The target was an HTH cro/C1-type domain-containing protein from bacteria.

Target sequence: MITELNNKQQSKADKELAAYRLRQARIDAGYPTANHASVSFGWSIKTYLQHEEAKRPFNAETALKYSKAFKVSSVWLLGGNADV

Starting antibody Fv, numbered sequentially along each chain: VH: QVQLVQSGAEVKKPGASVKVSCKASGYTFTSGAINWVRQAPGQGLEWMGNIWPHYGDTNYNEKFKNRVTMTRDTSTSTVYMELSSLRSEDTAVYYCARRRGGGLLYWGQGTLVTVSS VL: DIVMTQSPDSLAVSLGERATINCKSSQSLDFIDVDGSFLTWYQQKPGQPPKLLIYWSSTRASGVPDRFSGSGSGTDFTLTISSLQAEDVAVYYCQNMKSISLTFGGGTKVEIK

Computed backbone of the complex, before any changes:
Amino acid sequence: MITELNNKQQSKADKELAAYRLRQARIDAGYPTANHASVSFGWSIKTYLQHEEAKRPFNAETALKYSKAFKVSSVWLLGGNADV
Amino acid sequence: QVQLVQSGAEVKKPGASVKVSCKASGYTFTSGAINWVRQAPGQGLEWMGNIWPHYGDTNYNEKFKNRVTMTRDTSTSTVYMELSSLRSEDTAVYYCARRRGGGLLYWGQGTLVTVSS
Amino acid sequence: DIVMTQSPDSLAVSLGERATINCKSSQSLDFIDVDGSFLTWYQQKPGQPPKLLIYWSSTRASGVPDRFSGSGSGTDFTLTISSLQAEDVAVYYCQNMKSISLTFGGGTKVEIK
């Protein structure tokens, strides 16, 4: 019970951090809106917004896609400490 | 807390090369680009190029692309800008700067490079 | 490359009076599909690195006093200092943030008259 609650809270926090970092990476790469980025890379705006708004987590494969687009570490996008 | 600390002033002769370092701290080094901007005495700001530390991708101002090389060392969170075939016109203060959102928010202290015969 | 042209080259303004600096770009800096532009303003005092003042044409950076404002769209942009203070004596630069080459305007020196 307590372990499951802690896992749910940690998962929510991880999703929120990833969404925050995704938005910051987008803006810092020169895409002021989610729509601008999604059109530029041919992404589904609905799916992208779910990730950036923390409505759905994104996996490592999707993080790598965003990493290549915004030129940042995919591990960092997912909430890790990816210096080196 | 974000800091960009640059190497010290350099005096060079024409035809030499200079390599300026910029050590980043207080943020995740691979989370965005570092830009290089120079300023000759009494003159305006001139963008030289940038480097994206995670993949090492670079973009150079066409004016410099045959003489400038930007590199990084992720293990020390440091970027380098090397300018070769120096001329007296290359005398300037060289800045590194980190982009955040719509602008270059964090700047190094600047490195004076003097090129004199 | 996007060419950035500032005017005037220098400007003398009495304390407490309004200073107006213009910046033109060789092509539109506007965002696609929303309001906003890839135009940034910096303040630089002697012996110091530039300081970010305004980004996206009109958004003040954190800690920048209300007397600084940015406006404009398309290719024409303005930085306004509504009531010049002594500490506002500096050179001001606009910058294109749209293209890969982040080109600067030539600068505008603001002095006290």

All structures and effects on binding described here came from computation, and none was measured.

## Mutant 1

The first mutant combined heavy-chain S31G, D57T and R99Y with light-chain F38P. In the heavy chain, S31 had rested against target W76, D57 had formed a salt bridge with target K71, and R99 had grazed target D28 and G30. Light-chain F38 had lain against target P32 and H36.

This mutant ranked far worse than the starting design, and its position on the target could not be modelled reliably. Losing a charge pair and an aromatic ring were both plausible causes, but no edit could be singled out.

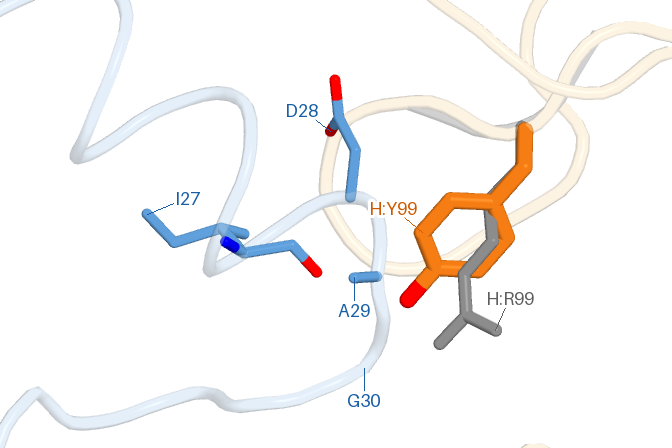
Heavy-chain R99Y overlaid on the earlier pose near target I27, D28, A29 and G30, with the old side chain gray, the new one orange and target residues blue. In every panel, a dashed line is a polar contact in that particular model; the description keeps to bonds found in a majority of the models.

## Mutant 2

The edit H54Q replaced a heavy-chain CDR-H2 histidine that had sat against target V72 and S73.

Predicted affinity decreased sharply, and no dependable binding mode emerged. Glutamine can form hydrogen bonds much as histidine does, so the missing feature was probably the flat, compact ring.

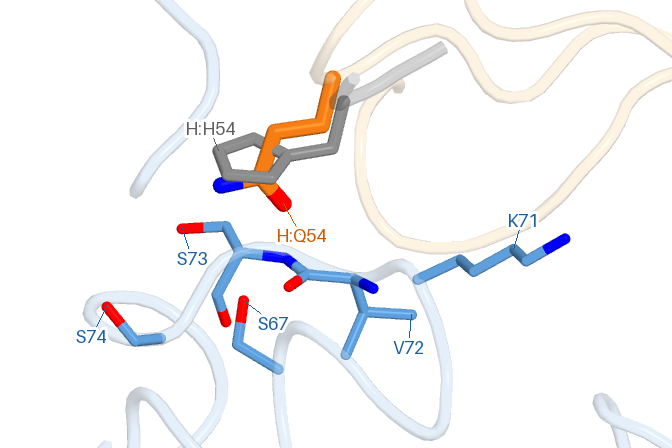
Heavy-chain H54Q overlaid on the earlier pose near target S67, K71, V72, S73 and S74.

## Mutant 3

Heavy-chain T30I, G32I, Y55W and R99N came together. T30 had shared a backbone-to-backbone hydrogen bond with target S73, and Y55 had hydrogen-bonded to target S67 while leaning on K68 and K71. G32 had only brushed target V72, as R99 had target D28 and G30.

The predicted effect was strongly negative, with the Fv's placement left uncertain. Added bulk at heavy-chain 32 or the lost hydroxyl at 55 may have contributed, though the effects could not be separated.

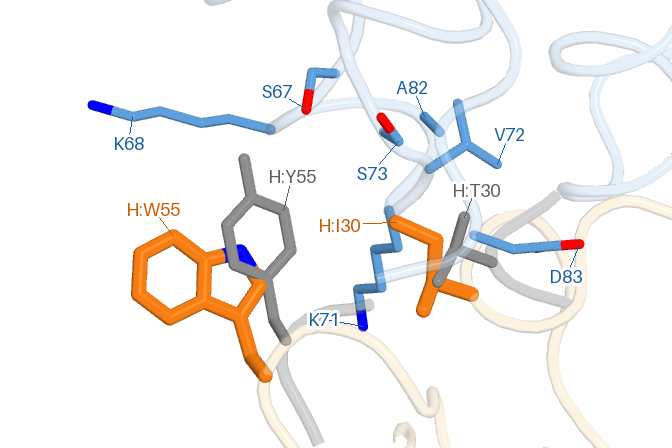
Heavy-chain Y55W and T30I overlaid on the earlier pose near target S67, K68, K71, V72, S73, A82 and D83.

## Mutant 4

Heavy-chain G32W put tryptophan in place of a CDR-H1 glycine that had made only glancing contact with target V72.

The edit was predicted to be highly deleterious and gave no trustworthy complex. Glycine can occupy tight spaces and adopt unusual backbone angles, so a large ring may have crowded the interface or distorted the loop.

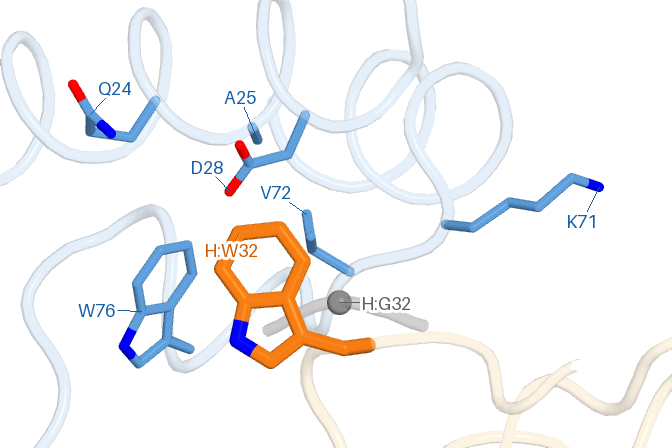
Heavy-chain G32W with target Q24, A25, D28, K71, V72 and W76.

## Mutant 5

Heavy-chain T30K changed the CDR-H1 residue whose backbone had hydrogen-bonded to that of target S73.

The mutant ranked lower than the running best, still the starting design. The lysine lay against target D83 and V84, and the bond to S73 was gone. A side chain can affect a backbone bond by shifting its loop, and the new contacts apparently did not compensate.

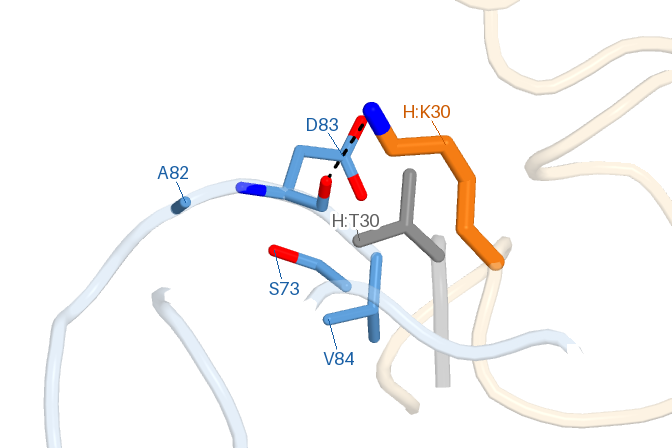
Heavy-chain T30K with target S73, A82, D83 and V84.

## Mutant 6

Heavy-chain R100K exchanged one positive side chain for another in CDR-H3. The arginine had formed a hydrogen bond to target Q24 and a salt bridge with target D28.

The mutant ranked far lower, with no convincing docked structure. Charge alone seemed insufficient: lysine is shorter and lacks the broad guanidinium group that helps arginine engage neighbouring partners together.

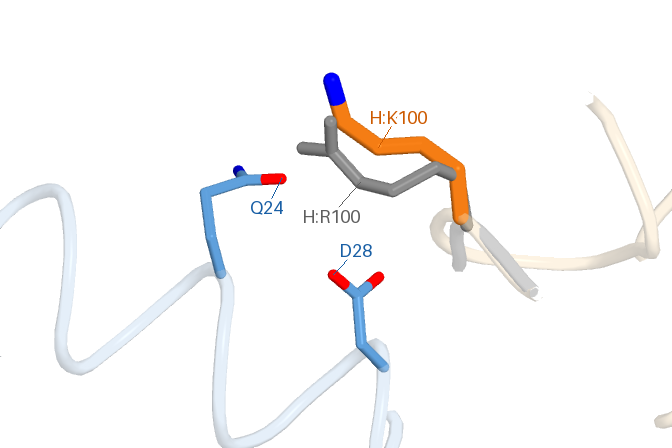
Heavy-chain R100K overlaid on the earlier pose near target Q24 and D28.

## Mutant 7

Heavy-chain D57E and R99Y were joined by light-chain F31L and D33K. Heavy-chain D57 had paired with target K71, and R99 had skimmed target D28 and G30. Light-chain F31 had covered target P32, while D33 had just reached target N35.

A large decrease in predicted affinity followed, and the binding mode was unresolved. The edits lengthened an acid, removed a positive charge, took a ring away from proline and reversed a charge, any of which might have mattered.

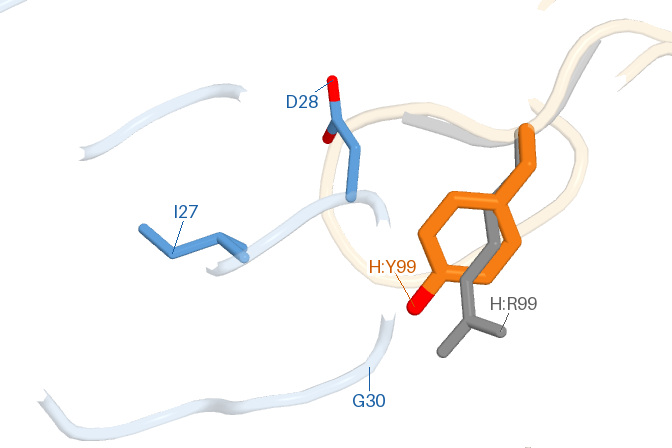
Heavy-chain R99Y overlaid on the earlier pose near target I27, D28 and G30.

## Mutant 8

Light-chain L102H altered a CDR-L3 position that had no persistent contact with the target.

It ranked better and became the running best. The histidine made no lasting target contact either, but light-chain W56 now also met target P32. An indirect adjustment of nearby loops was possible, although the contacts did not establish a cause.

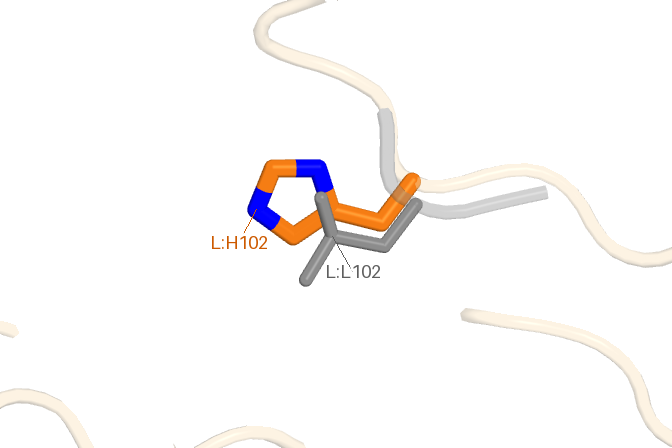
Light-chain L102H, with no target residue close enough to be drawn.

## Mutant 9

This mutant added heavy-chain Y55S and R100H and light-chain D33S and W56F. Heavy-chain Y55 had lain along target S67, K68 and K71, hydrogen-bonding to S67, while R100 had held target Q24 and D28. Light-chain D33 had by now hydrogen-bonded to target N35, and W56 had covered target I27 and P32.

The combination was predicted to be strongly deleterious, and the Fv could not be placed with confidence. Every replacement was smaller, so several contacts may have fallen out of reach at once.

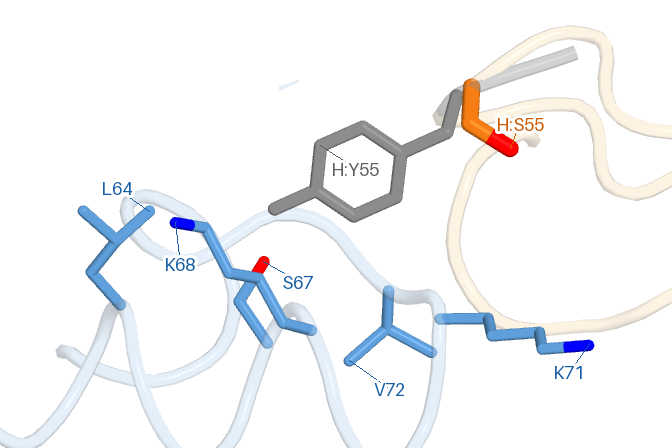
Heavy-chain Y55S overlaid on the earlier pose near target L64, S67, K68, K71 and V72.

## Mutant 10

Heavy-chain R100W substituted an aromatic ring for the arginine that had linked target Q24 and D28.

Against the running best, it ranked much worse and yielded no reliable complex. Tryptophan is large but cannot form a salt bridge. Taken with R100K, this suggested that the site needed both the charge and the geometry of arginine.

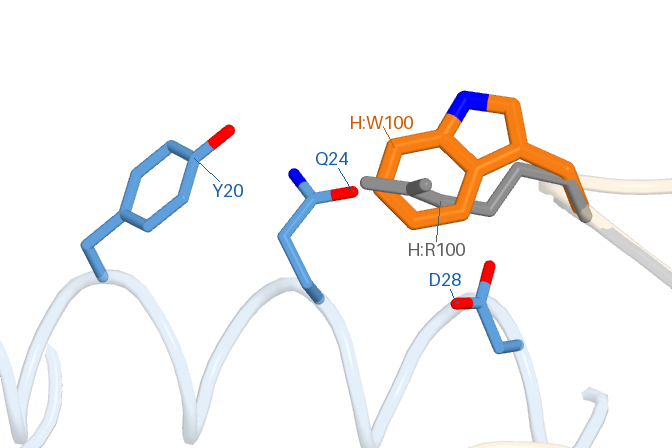
Heavy-chain R100W overlaid on the earlier pose near target Y20, Q24 and D28.

## Mutant 11

Heavy-chain Y55T replaced the CDR-H2 tyrosine that had hydrogen-bonded to target S67 and rested along S67, K68 and K71.

Predicted affinity decreased steeply, and the modelled arrangement was doubtful. Threonine kept a hydroxyl but probably held it too near the backbone. It also offered no ring for the hydrocarbon stems of the target lysines.

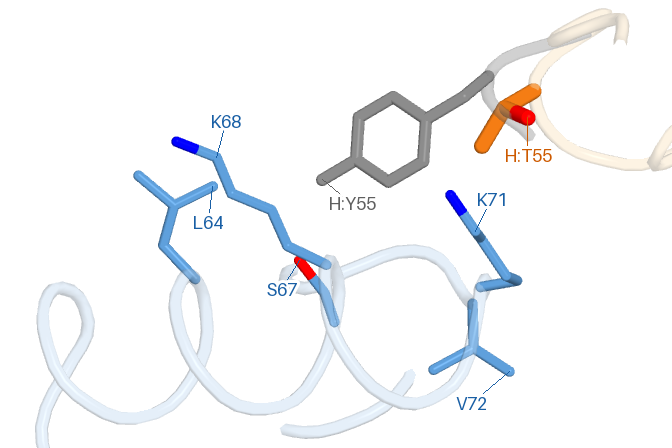
Heavy-chain Y55T with target L64, S67, K68, K71 and V72.

## Mutant 12

Light-chain F31Y added a hydroxyl to the CDR-L1 ring that had sat against target P32.

The predicted effect was large and negative, with no well-defined binding mode. The hydroxyl may have lacked room or a hydrogen-bond partner, but the known contacts did not explain so large an effect.

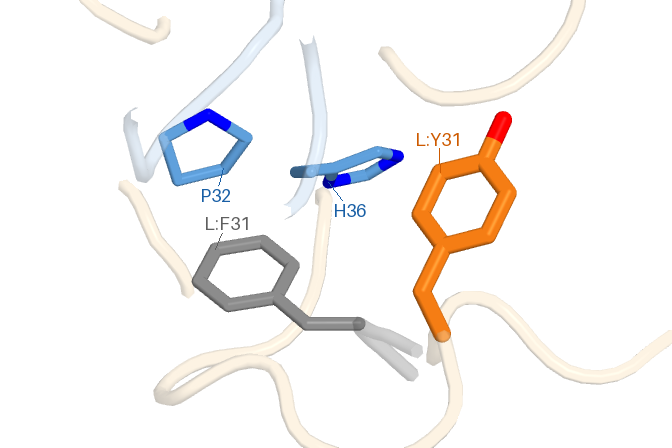
Light-chain F31Y overlaid on the earlier pose near target P32 and H36.

## Mutant 13

Heavy-chain T30I was now tried alone, at the residue that had bonded backbone to backbone with target S73.

The edit was predicted to be roughly neutral and was not carried forward. The isoleucine only grazed target D83, and the S73 bond disappeared. Heavy-chain T28 also lost its hydrogen bond and packing with target W76, and heavy-chain R99 lost a hydrogen bond it had acquired to the target D28 backbone. The contacts did not explain why these losses were tolerated, but they cautioned against blaming the T30K result on the S73 bond alone.

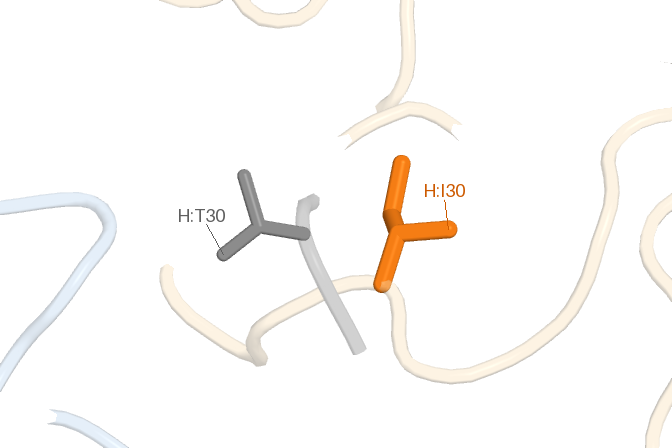
Heavy-chain T30I, with the earlier binder overlaid on the new pose and no target residue close enough to be drawn.

## Mutant 14

Light-chain F38Y added a hydroxyl to the CDR-L1 ring that had contacted target P32 and H36.

The mutant ranked higher and took over as the running best. The tyrosine stayed against P32 and hydrogen-bonded to the backbone of target G30, while light-chain D33 gained a hydrogen bond and packing with target T33. Here the hydroxyl found a partner without displacing the ring from proline, which likely explained the contrast with F31Y.

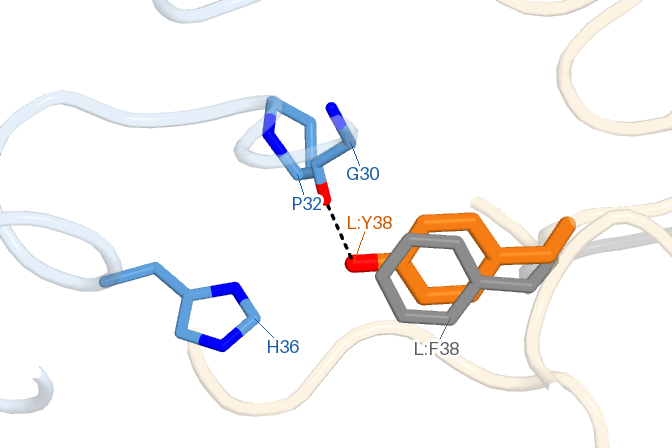
Light-chain F38Y with target G30, P32 and H36.

## Mutant 15

Heavy-chain G56A was combined with light-chain I32S, S99G and I100T. Of the original residues, only light-chain I32 had touched the target consistently, at H36.

The set was predicted to be beneficial, and all its edits passed into the running best. Light-chain S32 only brushed target H36, and the other new residues made no stable target contact. Elsewhere, heavy-chain D57 gained packing against target K71, and light-chain Y38 against target G30. The loops may have settled more favorably, but no individual edit could be credited.

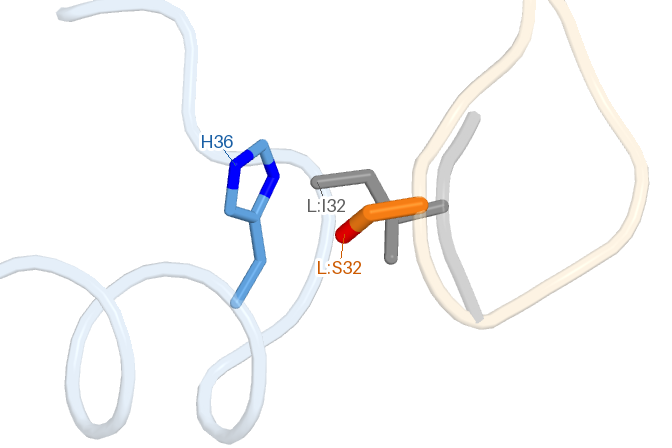
Light-chain I32S with target H36.

## Mutant 16

Light-chain F31Q placed a polar amide where phenylalanine had covered target P32.

This mutant ranked well below the running best, a large drop that left its docking uncertain. Aromatic faces pack well against proline, and glutamine has no such face. Since tyrosine had also ranked far worse, the position appeared to prefer a wholly nonpolar ring.

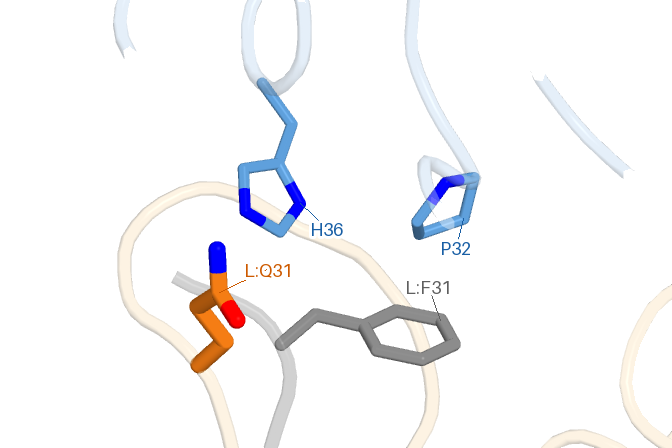
Light-chain F31Q overlaid on the earlier pose near target P32 and H36.

## Mutant 17

Heavy-chain R99H, R100K and G101L accompanied light-chain F31Y. Heavy-chain R99 had lain against target D28 and hydrogen-bonded to its backbone, R100 had engaged target Q24 and D28, and the G101 backbone had also bonded to D28. Light-chain F31 had rested on target P32.

Predicted affinity decreased greatly, and no credible complex was obtained. R100K and F31Y had each been strongly deleterious alone in earlier predictions, so little could be learned about R99H or G101L.

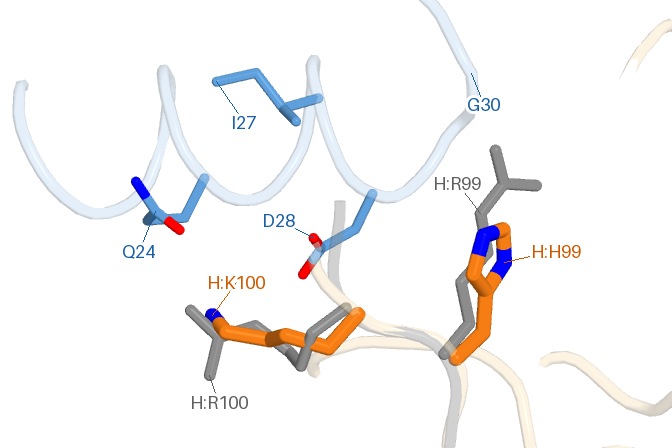
Heavy-chain R99H and R100K overlaid on the earlier pose near target Q24, I27, D28 and G30.

## The design and the target's preferences

The overall best was mutant 15, carrying heavy-chain G56A and light-chain I32S, F38Y, S99G, I100T and L102H. It ranked far better than the start, and its interface was predicted with confidence.

Final sequence: VH: QVQLVQSGAEVKKPGASVKVSCKASGYTFTSGAINWVRQAPGQGLEWMGNIWPHYADTNYNEKFKNRVTMTRDTSTSTVYMELSSLRSEDTAVYYCARRRGGGLLYWGQGTLVTVSS VL: DIVMTQSPDSLAVSLGERATINCKSSQSLDFSDVDGSYLTWYQQKPGQPPKLLIYWSSTRASGVPDRFSGSGSGTDFTLTISSLQAEDVAVYYCQNMKGTSHTFGGGTKVEIK

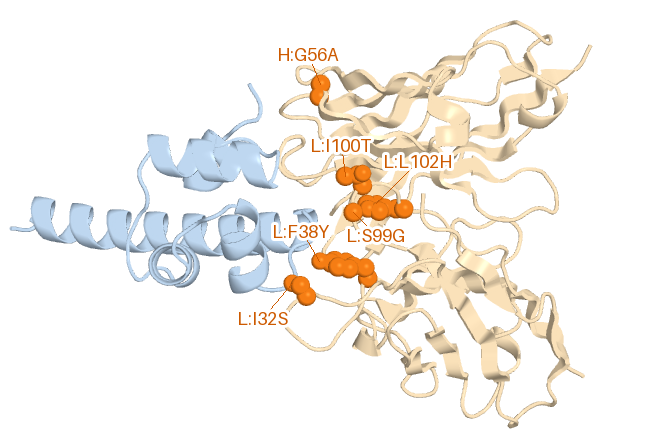
The whole final complex, with the target pale blue, the binder pale orange and side chains that differ from the start as orange spheres.

On the heavy chain, the predictions favored arginine at 100 for target Q24 and D28, with R99 and the G101 backbone also holding D28. They favored histidine at 54 against target V72 and S73, and tyrosine at 55 to reach target S67 and lie along K68 and K71. Heavy-chain W52 and D57 also met target K71, while T28 and S31 rested against target W76, though none was tested alone.

On the light chain, the predictions favored aromatic rings around target P32: phenylalanine at 31, tyrosine at 38 with hydrogen bonds to the target G30 backbone and H36, and the retained tryptophan at 56, which also covered target I27. Light-chain D33 supplied polar contacts to target T33 and N35.

The predictions argued against tryptophan at heavy-chain 32, lysine at heavy-chain 30, added polarity at light-chain 31, and even chemically similar substitutes at heavy-chain 54 and 100. They favored keeping these central residues, adding a hydroxyl where a partner was within reach, and exploring loop positions at or beyond the edge of the interface.